# Fitting a helical minibinder to a zeta toxin domain

The target was a zeta toxin domain-containing protein from Micrococcaceae. Its binding site ran from a pair of helices, across several strands, to a patch where the two ends of the chain lay together.

Target sequence: MALDLPRQSQFFVDECKAKGYYLVATIATSASLNVIRTELKAGRHRGTDYVHFVRERDAVRNRFIDIMLDCQLTSIIYASSANRHVLARESCIHAMLDDIVAEGIRALTIESDASIDAADRRIIAKRLKELRYADLRYVHRGKKEEPLLWASDAIAWCYNREGNWRKKITPLILDVRSC

The starting minibinder, 67 residues long: RRISLREFVRELREEFRESLREMRRRWRRRGLSRKTRAILAPNFAEMYRVRMRRALRRYLARERRRS

Predicted starting complex, target first:
């Protein structure tokens, strides 16, 4: 069933491997991205270049979550039960690309990892050919280069924990897809 | 539990209005500029409409199962 995402939405993707396997896609409109990036950068601790939730103190985590709420960031979680992370990632990428094609999304940013970026490109190219979709531009970026990736990292960290952290970010989660 | 389609839509609209009022209060407390709010408000409305459509689709699916 179509989600009817806003026109010119963009996807920003990070993975989580702690308890099972997830890809987290954070979604925002192209028109809002520069304002959102400015707001997310204001959430950094003094003297840091990026936000990485596993390493932050709770005060920074809470402030950053409030900023994400103020921006109405929206996330989709793609979850796989596959035993091997390589297979789990491929399944999650397929489900995400199915949504991208169904919604007509033209822009995707994935957190870069030199050990898997080439495999990502092969998986994406093959799936887009199967789906006959030519309009997607995607890039791999480091965390320092794209604040929207910090939001995906934050959702992944909070979701993976039980209790109050998951509860705090549940309003930002649009759907959890089984892959 | 059982409410009519009219009541369900009215409740969704009321929830949206309250959510928008709360978001505007948050933006004012944060001191966000008029330019920033003009960019964020359409994004908020669009993302909220996605949630409303999903809620409506679930309601209608339940009603079809009863018929």
């Amino acid at each position: 069933m179509a989600l009817d995402l806003p026109r010119q939405s963009q996807f920003f993707v990070d993975e989580c491997k702690a308890k099972g396997y997830y890809l987290v896609a954070t979604i925002a409109t192209s028109a809002s991205l520069n304002v959102i990036r400015t707001e997310l950068k204001a959430g950094r601790h003094r003297g840091t270049d990026y936000v990485h939730f596993v390493r932050e103190r709770d005060a920074v985590r809470n402030r950053f979550i409030d900023i994400m709420l103020d921006c109405q960031l929206t996330s989709i979680i793609y979850a796989s039960s596959a035993n091997r992370h390589v297979l789990a990632r491929e399944s999650c990428i397929h489900a995400m690309l199915d949504d991208i094609v169904a919604e007509g999304i033209r822009a995707l940013t994935i957190e870069s990892d030199a050990s898997i970026d080439a495999a990502d490109r092969r998986i994406i190219a093959k799936r887009l050919k199967e789906l006959r979709y030519a309009d997607l531009r995607y890039v791999h970026r480091g965390k320092k280069e794209e604040p929207l990736l910090w939001a995906s990292d934050a959702i992944a960290w909070c979701y993976n924990r039980e209790g109050n952290w998951r509860k705090k970010i549940t309003p930002l989660i649009l759907d959890v897809r089984s892959c | 539990r059982r409410i009519s389609l009219r009541e369900f839509v009215r409740e969704l609209r009321e929830e949206f209005r309250e959510s928008l009022r709360e978001m505007r209060r948050r933006w004012r407390r944060r001191g966000l500029s008029r330019k920033t709010r003009a960019i964020l408000a359409p994004n908020f409305a669009e993302m909220y409409r996605v949630r409303m459509r999903r809620a409506l689709r679930r309601y209608l699916a339940r009603e079809r199962r009863r018929s």

Binding was never measured, and all structures and effects described here were predicted computationally. Each variant was built from the best design so far, called the parent, and compared with it.

## Contacts along both binder helices

The first variant combined W27H, V50K, R51Y and R57I. Binder W27, R51 and R57 had hydrogen-bonded to the target backbone at D70, P171 and A2, respectively. R57 also paired with target D4, while V50 rested on target L5 and L174. The predicted complex was far less stable. No reliable pose emerged, though a lysine between leucines may have been costly.

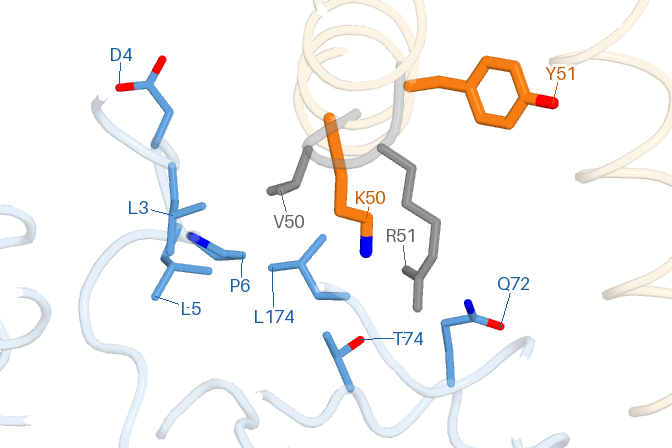
V50K and R51Y overlaid on the parent's pose near target L5 and L174, with old side chains gray, new ones orange and target residues blue. These views use one predicted model apiece and draw its polar contacts as dashes; the description keeps to bonds found in a majority of the models.

Next came R26E, I39A, M47N and R57Y. Binder R26 had engaged target D66 and D70, I39 touched target S32 and V35, M47 lay against target P6, I27 and A28, and R57 held target A2 and D4. These mutations greatly loosened predicted binding, leaving the binder's placement uncertain. Charge repulsion at position 26 and lost nonpolar packing were plausible causes.

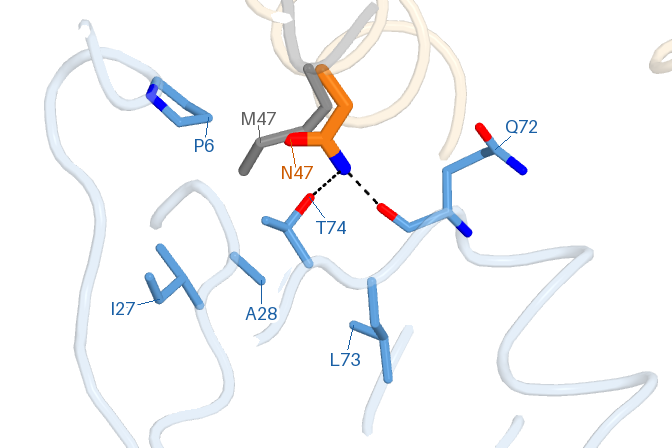
M47N beside target P6, I27 and A28.

V50T and R57Y changed the valine on target L5 and L174 and the arginine at target A2 and D4. Predicted affinity stood about level with the parent's, and the parent was kept. Threonine still touched target L174, tyrosine met target M1, and both hydrogen-bonded to target D4, perhaps offsetting the lost salt bridge.

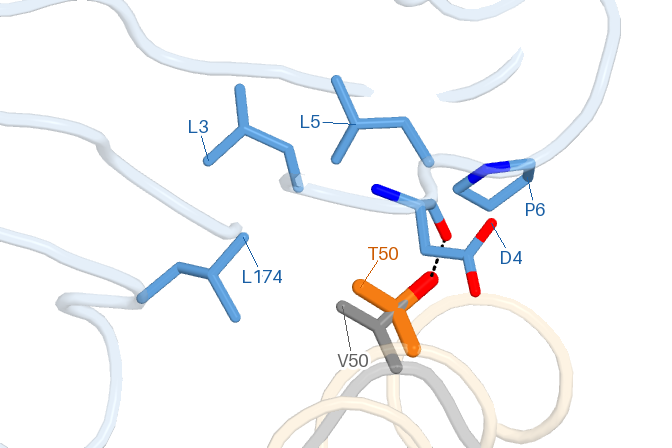
V50T among target D4, L5 and L174.

## The target's helices and neighboring strands

R26D, R30Y, I39L and R51V were tried together. Binder R26 and R30 had formed salt bridges to target D70, with R30 also reaching target E39. I39 sat on target S32 and V35, and R51 bonded to target P171. The modelled complex lost much of its stability and had no dependable pose. Removing both arginines from an acidic patch, while adding an aspartate, probably contributed.

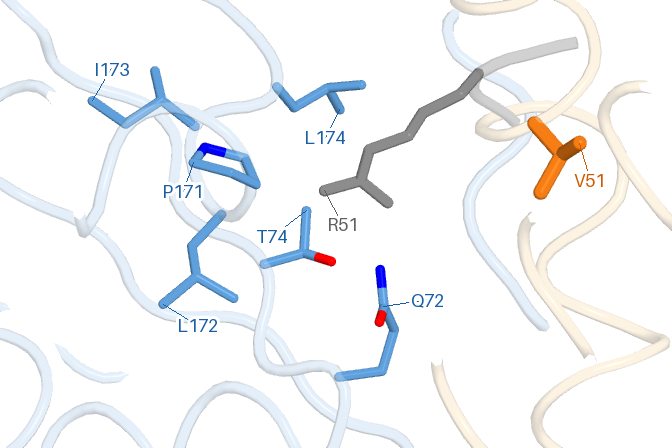
R51V overlaid on the parent's pose near target P171 and L174.

R30N and L40K replaced the arginine bridging target E39 and D70 and the leucine against target V35. The pair sharply weakened predicted binding. The binder could not be placed reliably, possibly because salt bridges were removed just as a charge entered a nonpolar contact.

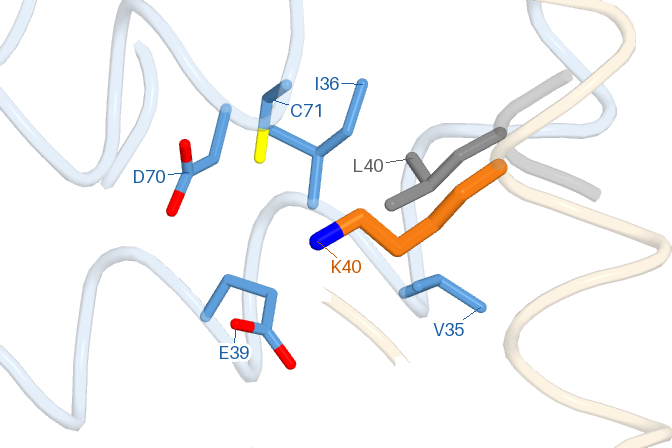
L40K near target V35, I36 and C71.

M47N and R57V altered the methionine on target P6, I27 and A28 and the arginine at target A2 and D4. Computed affinity fell below the parent's. Asparagine hydrogen-bonded to target Q72 and T74, and valine touched target M1, but binder N43 lost its hold on target T29 and S32. The new polar bonds apparently could not repay the lost packing and charge pairing.

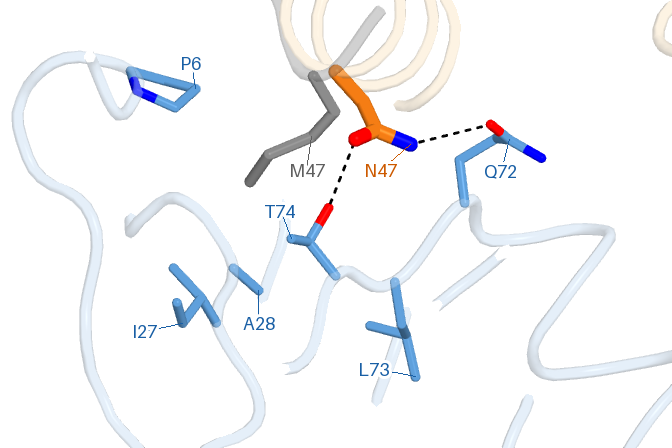
M47N with target P6, Q72 and T74.

## Where the target's chain ends meet

Another variant carried L40N, E46D, R54M and R57H. Binder L40 had touched target V35, E46 target P6, R54 target L174 and D175, and R57 target A2 and D4. The complex was predicted to be much less stable. M54 spread over target M1, L3, L174 and D175, H57 met target M1, and D46 stayed on target P6. However, N40 only grazed the target and binder R26 and N43 lost hydrogen bonds, suggesting a weaker grip on the target's helices.

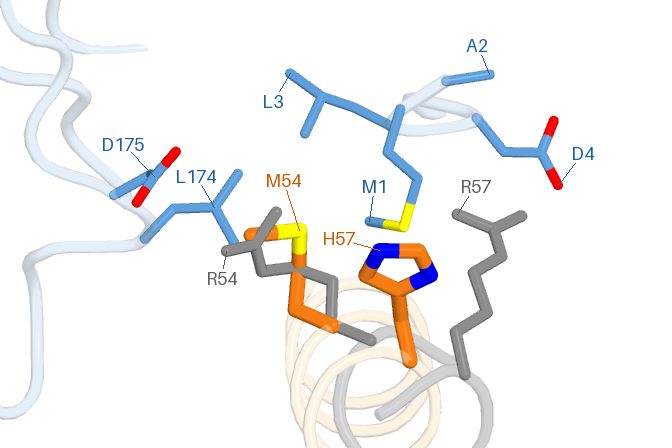
R54M and R57H near target M1, L3 and D175.

W27H, M47L, R54F and R57K followed. Binder W27 had bonded to target D70, M47 covered target P6, I27 and A28, and R57 held target A2 and D4. R54 paired with target D175 but sat close to the target's positive R177. Together the mutations tightened predicted binding, and this variant became the parent.

F54 lay across target M1, A2, L3, L174 and D175, while K57 kept the salt bridge to target D4. H27 touched target D70, and L47 met target P6 and Q72. Broader packing and relief of charge repulsion at position 54 may have helped, although no mutation was tested alone.

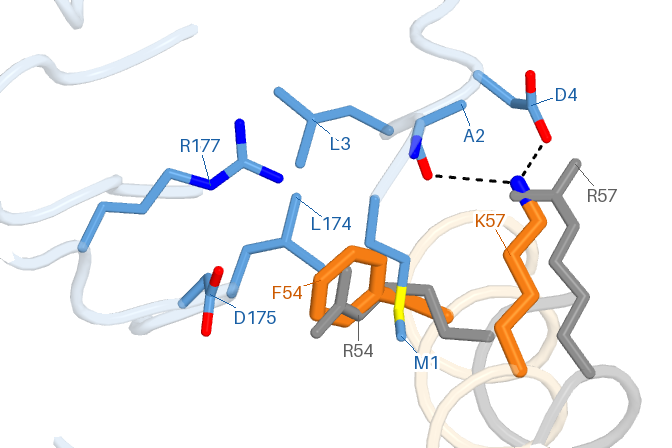
R54F and R57K among target M1, D4, L174 and R177.

R30N, L40K, L47V and R58A were then combined. Binder R30 had paired with target E39 and D70, L40 touched target V35 and C71, L47 target P6 and Q72, and R58 target M1 and D175. Expected affinity dropped far below the new parent's, with no trustworthy pose. R30N and L40K had been damaging together before and may have sufficed here.

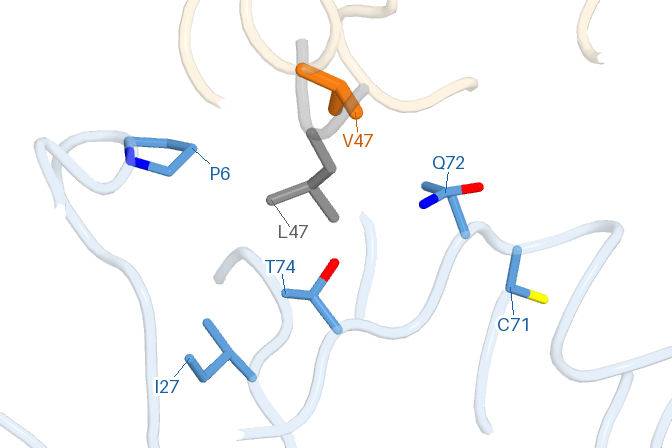
L47V overlaid on the parent's pose beside target P6 and Q72.

The next set was L40D, R53N, F54N and K57R. Binder L40 had contacted target V35 and C71, R53 and K57 both engaged target D4, and F54 covered the target's chain ends. The computed complex was far less stable, and its arrangement was unclear. Polar replacements at 40 and 54 probably suited their largely nonpolar surroundings poorly.

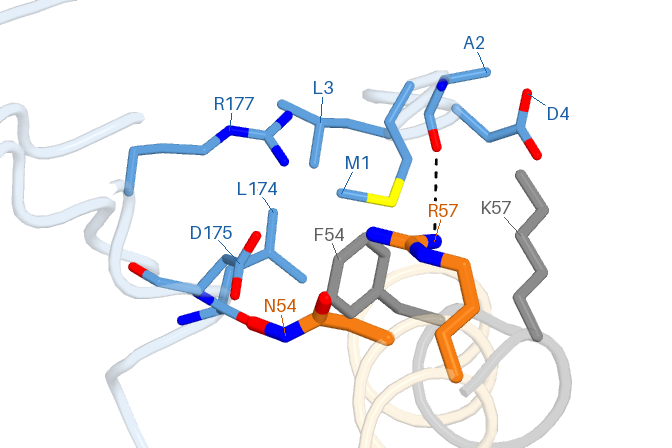
F54N and K57R near target L3, D4 and L174.

## The middle of the binder's second helix

Y48N and R51T replaced a tyrosine that skimmed target Q72 and an arginine bonded to the target backbone at P171 and I173. They loosened predicted binding. N48 made only faint contact with target Q72, as did T51 with target L174, so threonine was probably too short to replace the arginine's interactions.

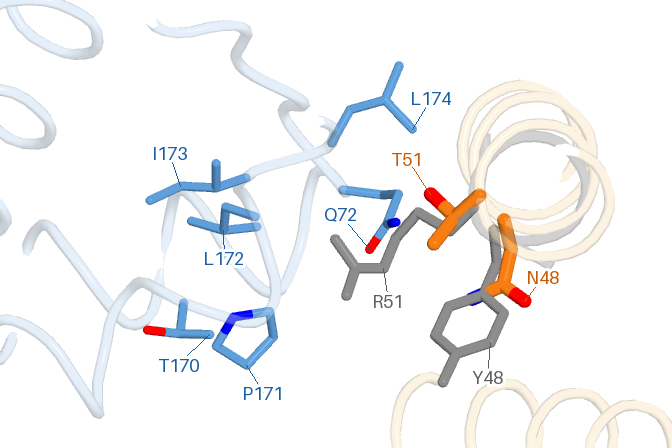
R51T and Y48N near target Q72, P171 and I173.

T36V, N43Q, Y48F and R51M revisited both positions and added two others. Binder T36 had brushed target V35 and E39, while N43 hydrogen-bonded to target T29, S32 and C71. Predicted affinity rose above the parent's, and all four mutations were carried forward.

V36 settled against target V35, F48 against target Q72, and M51 against target T74, P171, I173 and L174. The longer Q43 kept bonds to target T29 and C71 while reaching target I36. Turning glancing contacts into closer packing was a likely shared benefit.

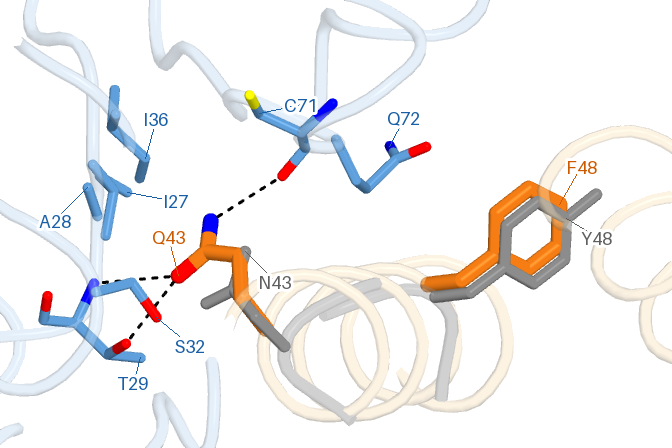
N43Q and Y48F with target T29, I36, C71 and Q72.

L47I and F54L changed the leucine on target P6 and Q72 and the ring on target M1, L3, L174 and D175. The modelled complex became less stable. L54 retained only target L3 and L174, I47 touched target P6 and T74, and binder Q43 lost its bond to target C71. Reduced coverage or isoleucine's branching near the backbone may have outweighed contacts gained elsewhere.

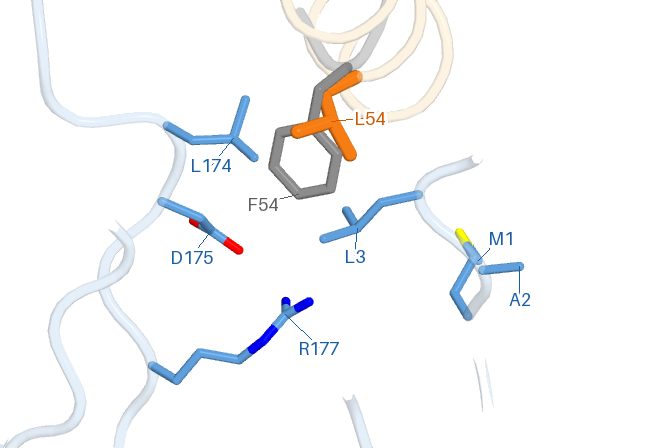
F54L beside target M1, L3 and L174.

## From the center to the edges

E46R, L47I, V50A and R58Y altered three binder residues clustered around target P6, plus R58, which had touched target M1. They greatly weakened predicted binding, and no clear pose remained. Poorer packing around the proline was one possible cause, and the charge reversal at 46 another.

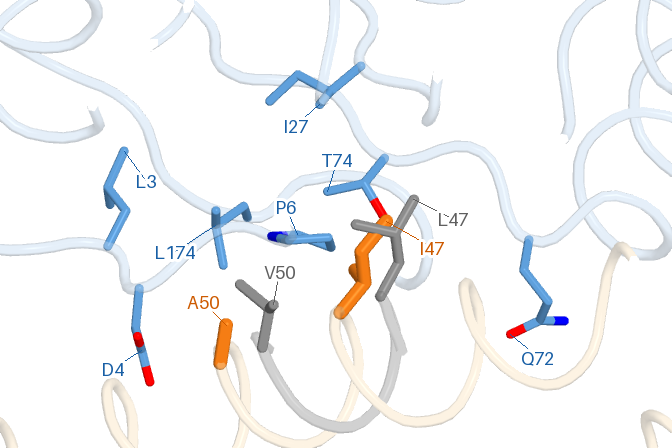
L47I and V50A around target P6 and L174.

F48V and R58K shortened the side chains resting on target Q72 and M1, respectively. Computed affinity exceeded the parent's, making this variant the new parent. Both replacements kept their partners, so local contacts did not explain the gain. A small shift in seating may have helped: binder R26 gained a salt bridge to target D66, the I39 backbone bonded to target S32, and F44 reached target D70.

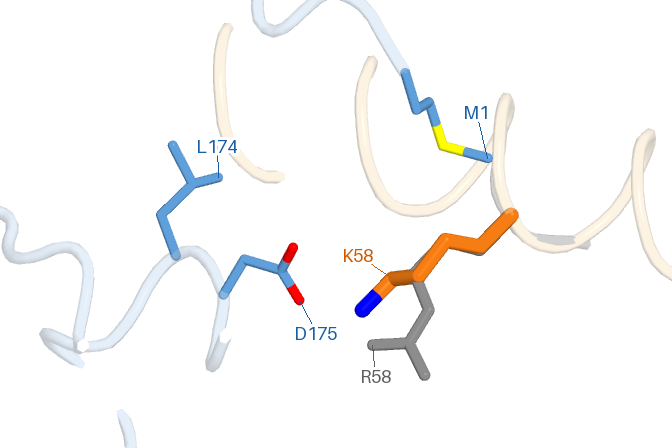
R58K near target M1, L174 and D175.

R30K, I39L, M51L and A61V came next. Binder R30 had engaged target I67 and D70, I39 target S32 and V35, and M51 target P171 and L174, while A61 scarcely reached target M1. The predicted complex was far less stable. Without a reliable pose, the cause remained unclear, though such conservative changes suggested sensitivity to side-chain shape.

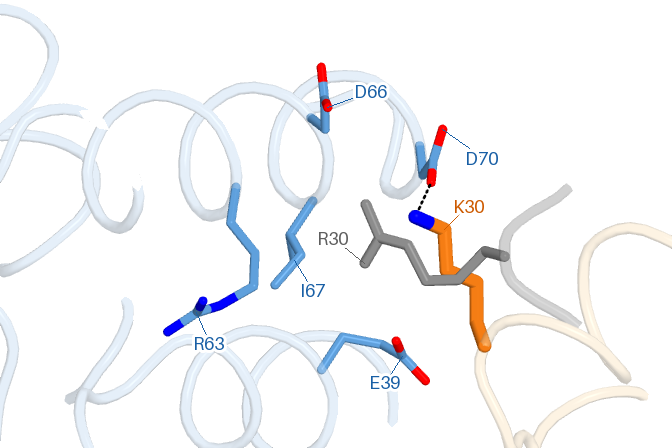
R30K near target D66, I67 and D70.

## What this target wants

The best design was the variant that introduced F48V and R58K. Relative to the start it carried W27H, T36V, N43Q, M47L, Y48V, R51M, R54F, R57K and R58K, and its predicted binding was far better, with a well-defined interface.

Its sequence: RRISLREFVRELREEFRESLREMRRRHRRRGLSRKVRAILAPQFAELVRVMMRFALKKYLARERRRS

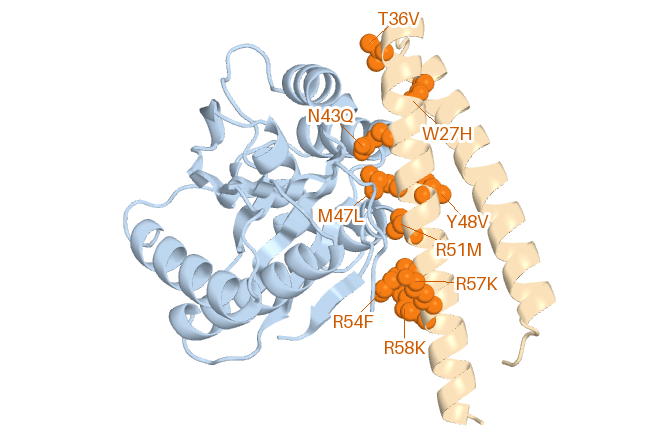
The whole final complex, with the target pale blue, the binder pale orange and side chains that differ from the start as orange spheres.

On the binder's first helix, the predictions favored arginines at 26 and 30 facing the acidic patch around target D70, with histidine at 27. On the second, they favored nonpolar V36, I39 and L40 around target V35, and Q43 hydrogen-bonding to target T29 and C71. Farther along, binder L47, V50 and M51 covered the surface around target P6 and L174, aromatic F54 spanned the chain ends, and K57 paired with target D4. A small nonpolar residue sufficed at 48.

The predictions disfavored variants with polar or charged residues at binder position 40, replacements at 26, 30 or 39, or asparagine, valine or isoleucine at 47. Because mutations always came in groups, these preferences applied most securely to the combinations tried.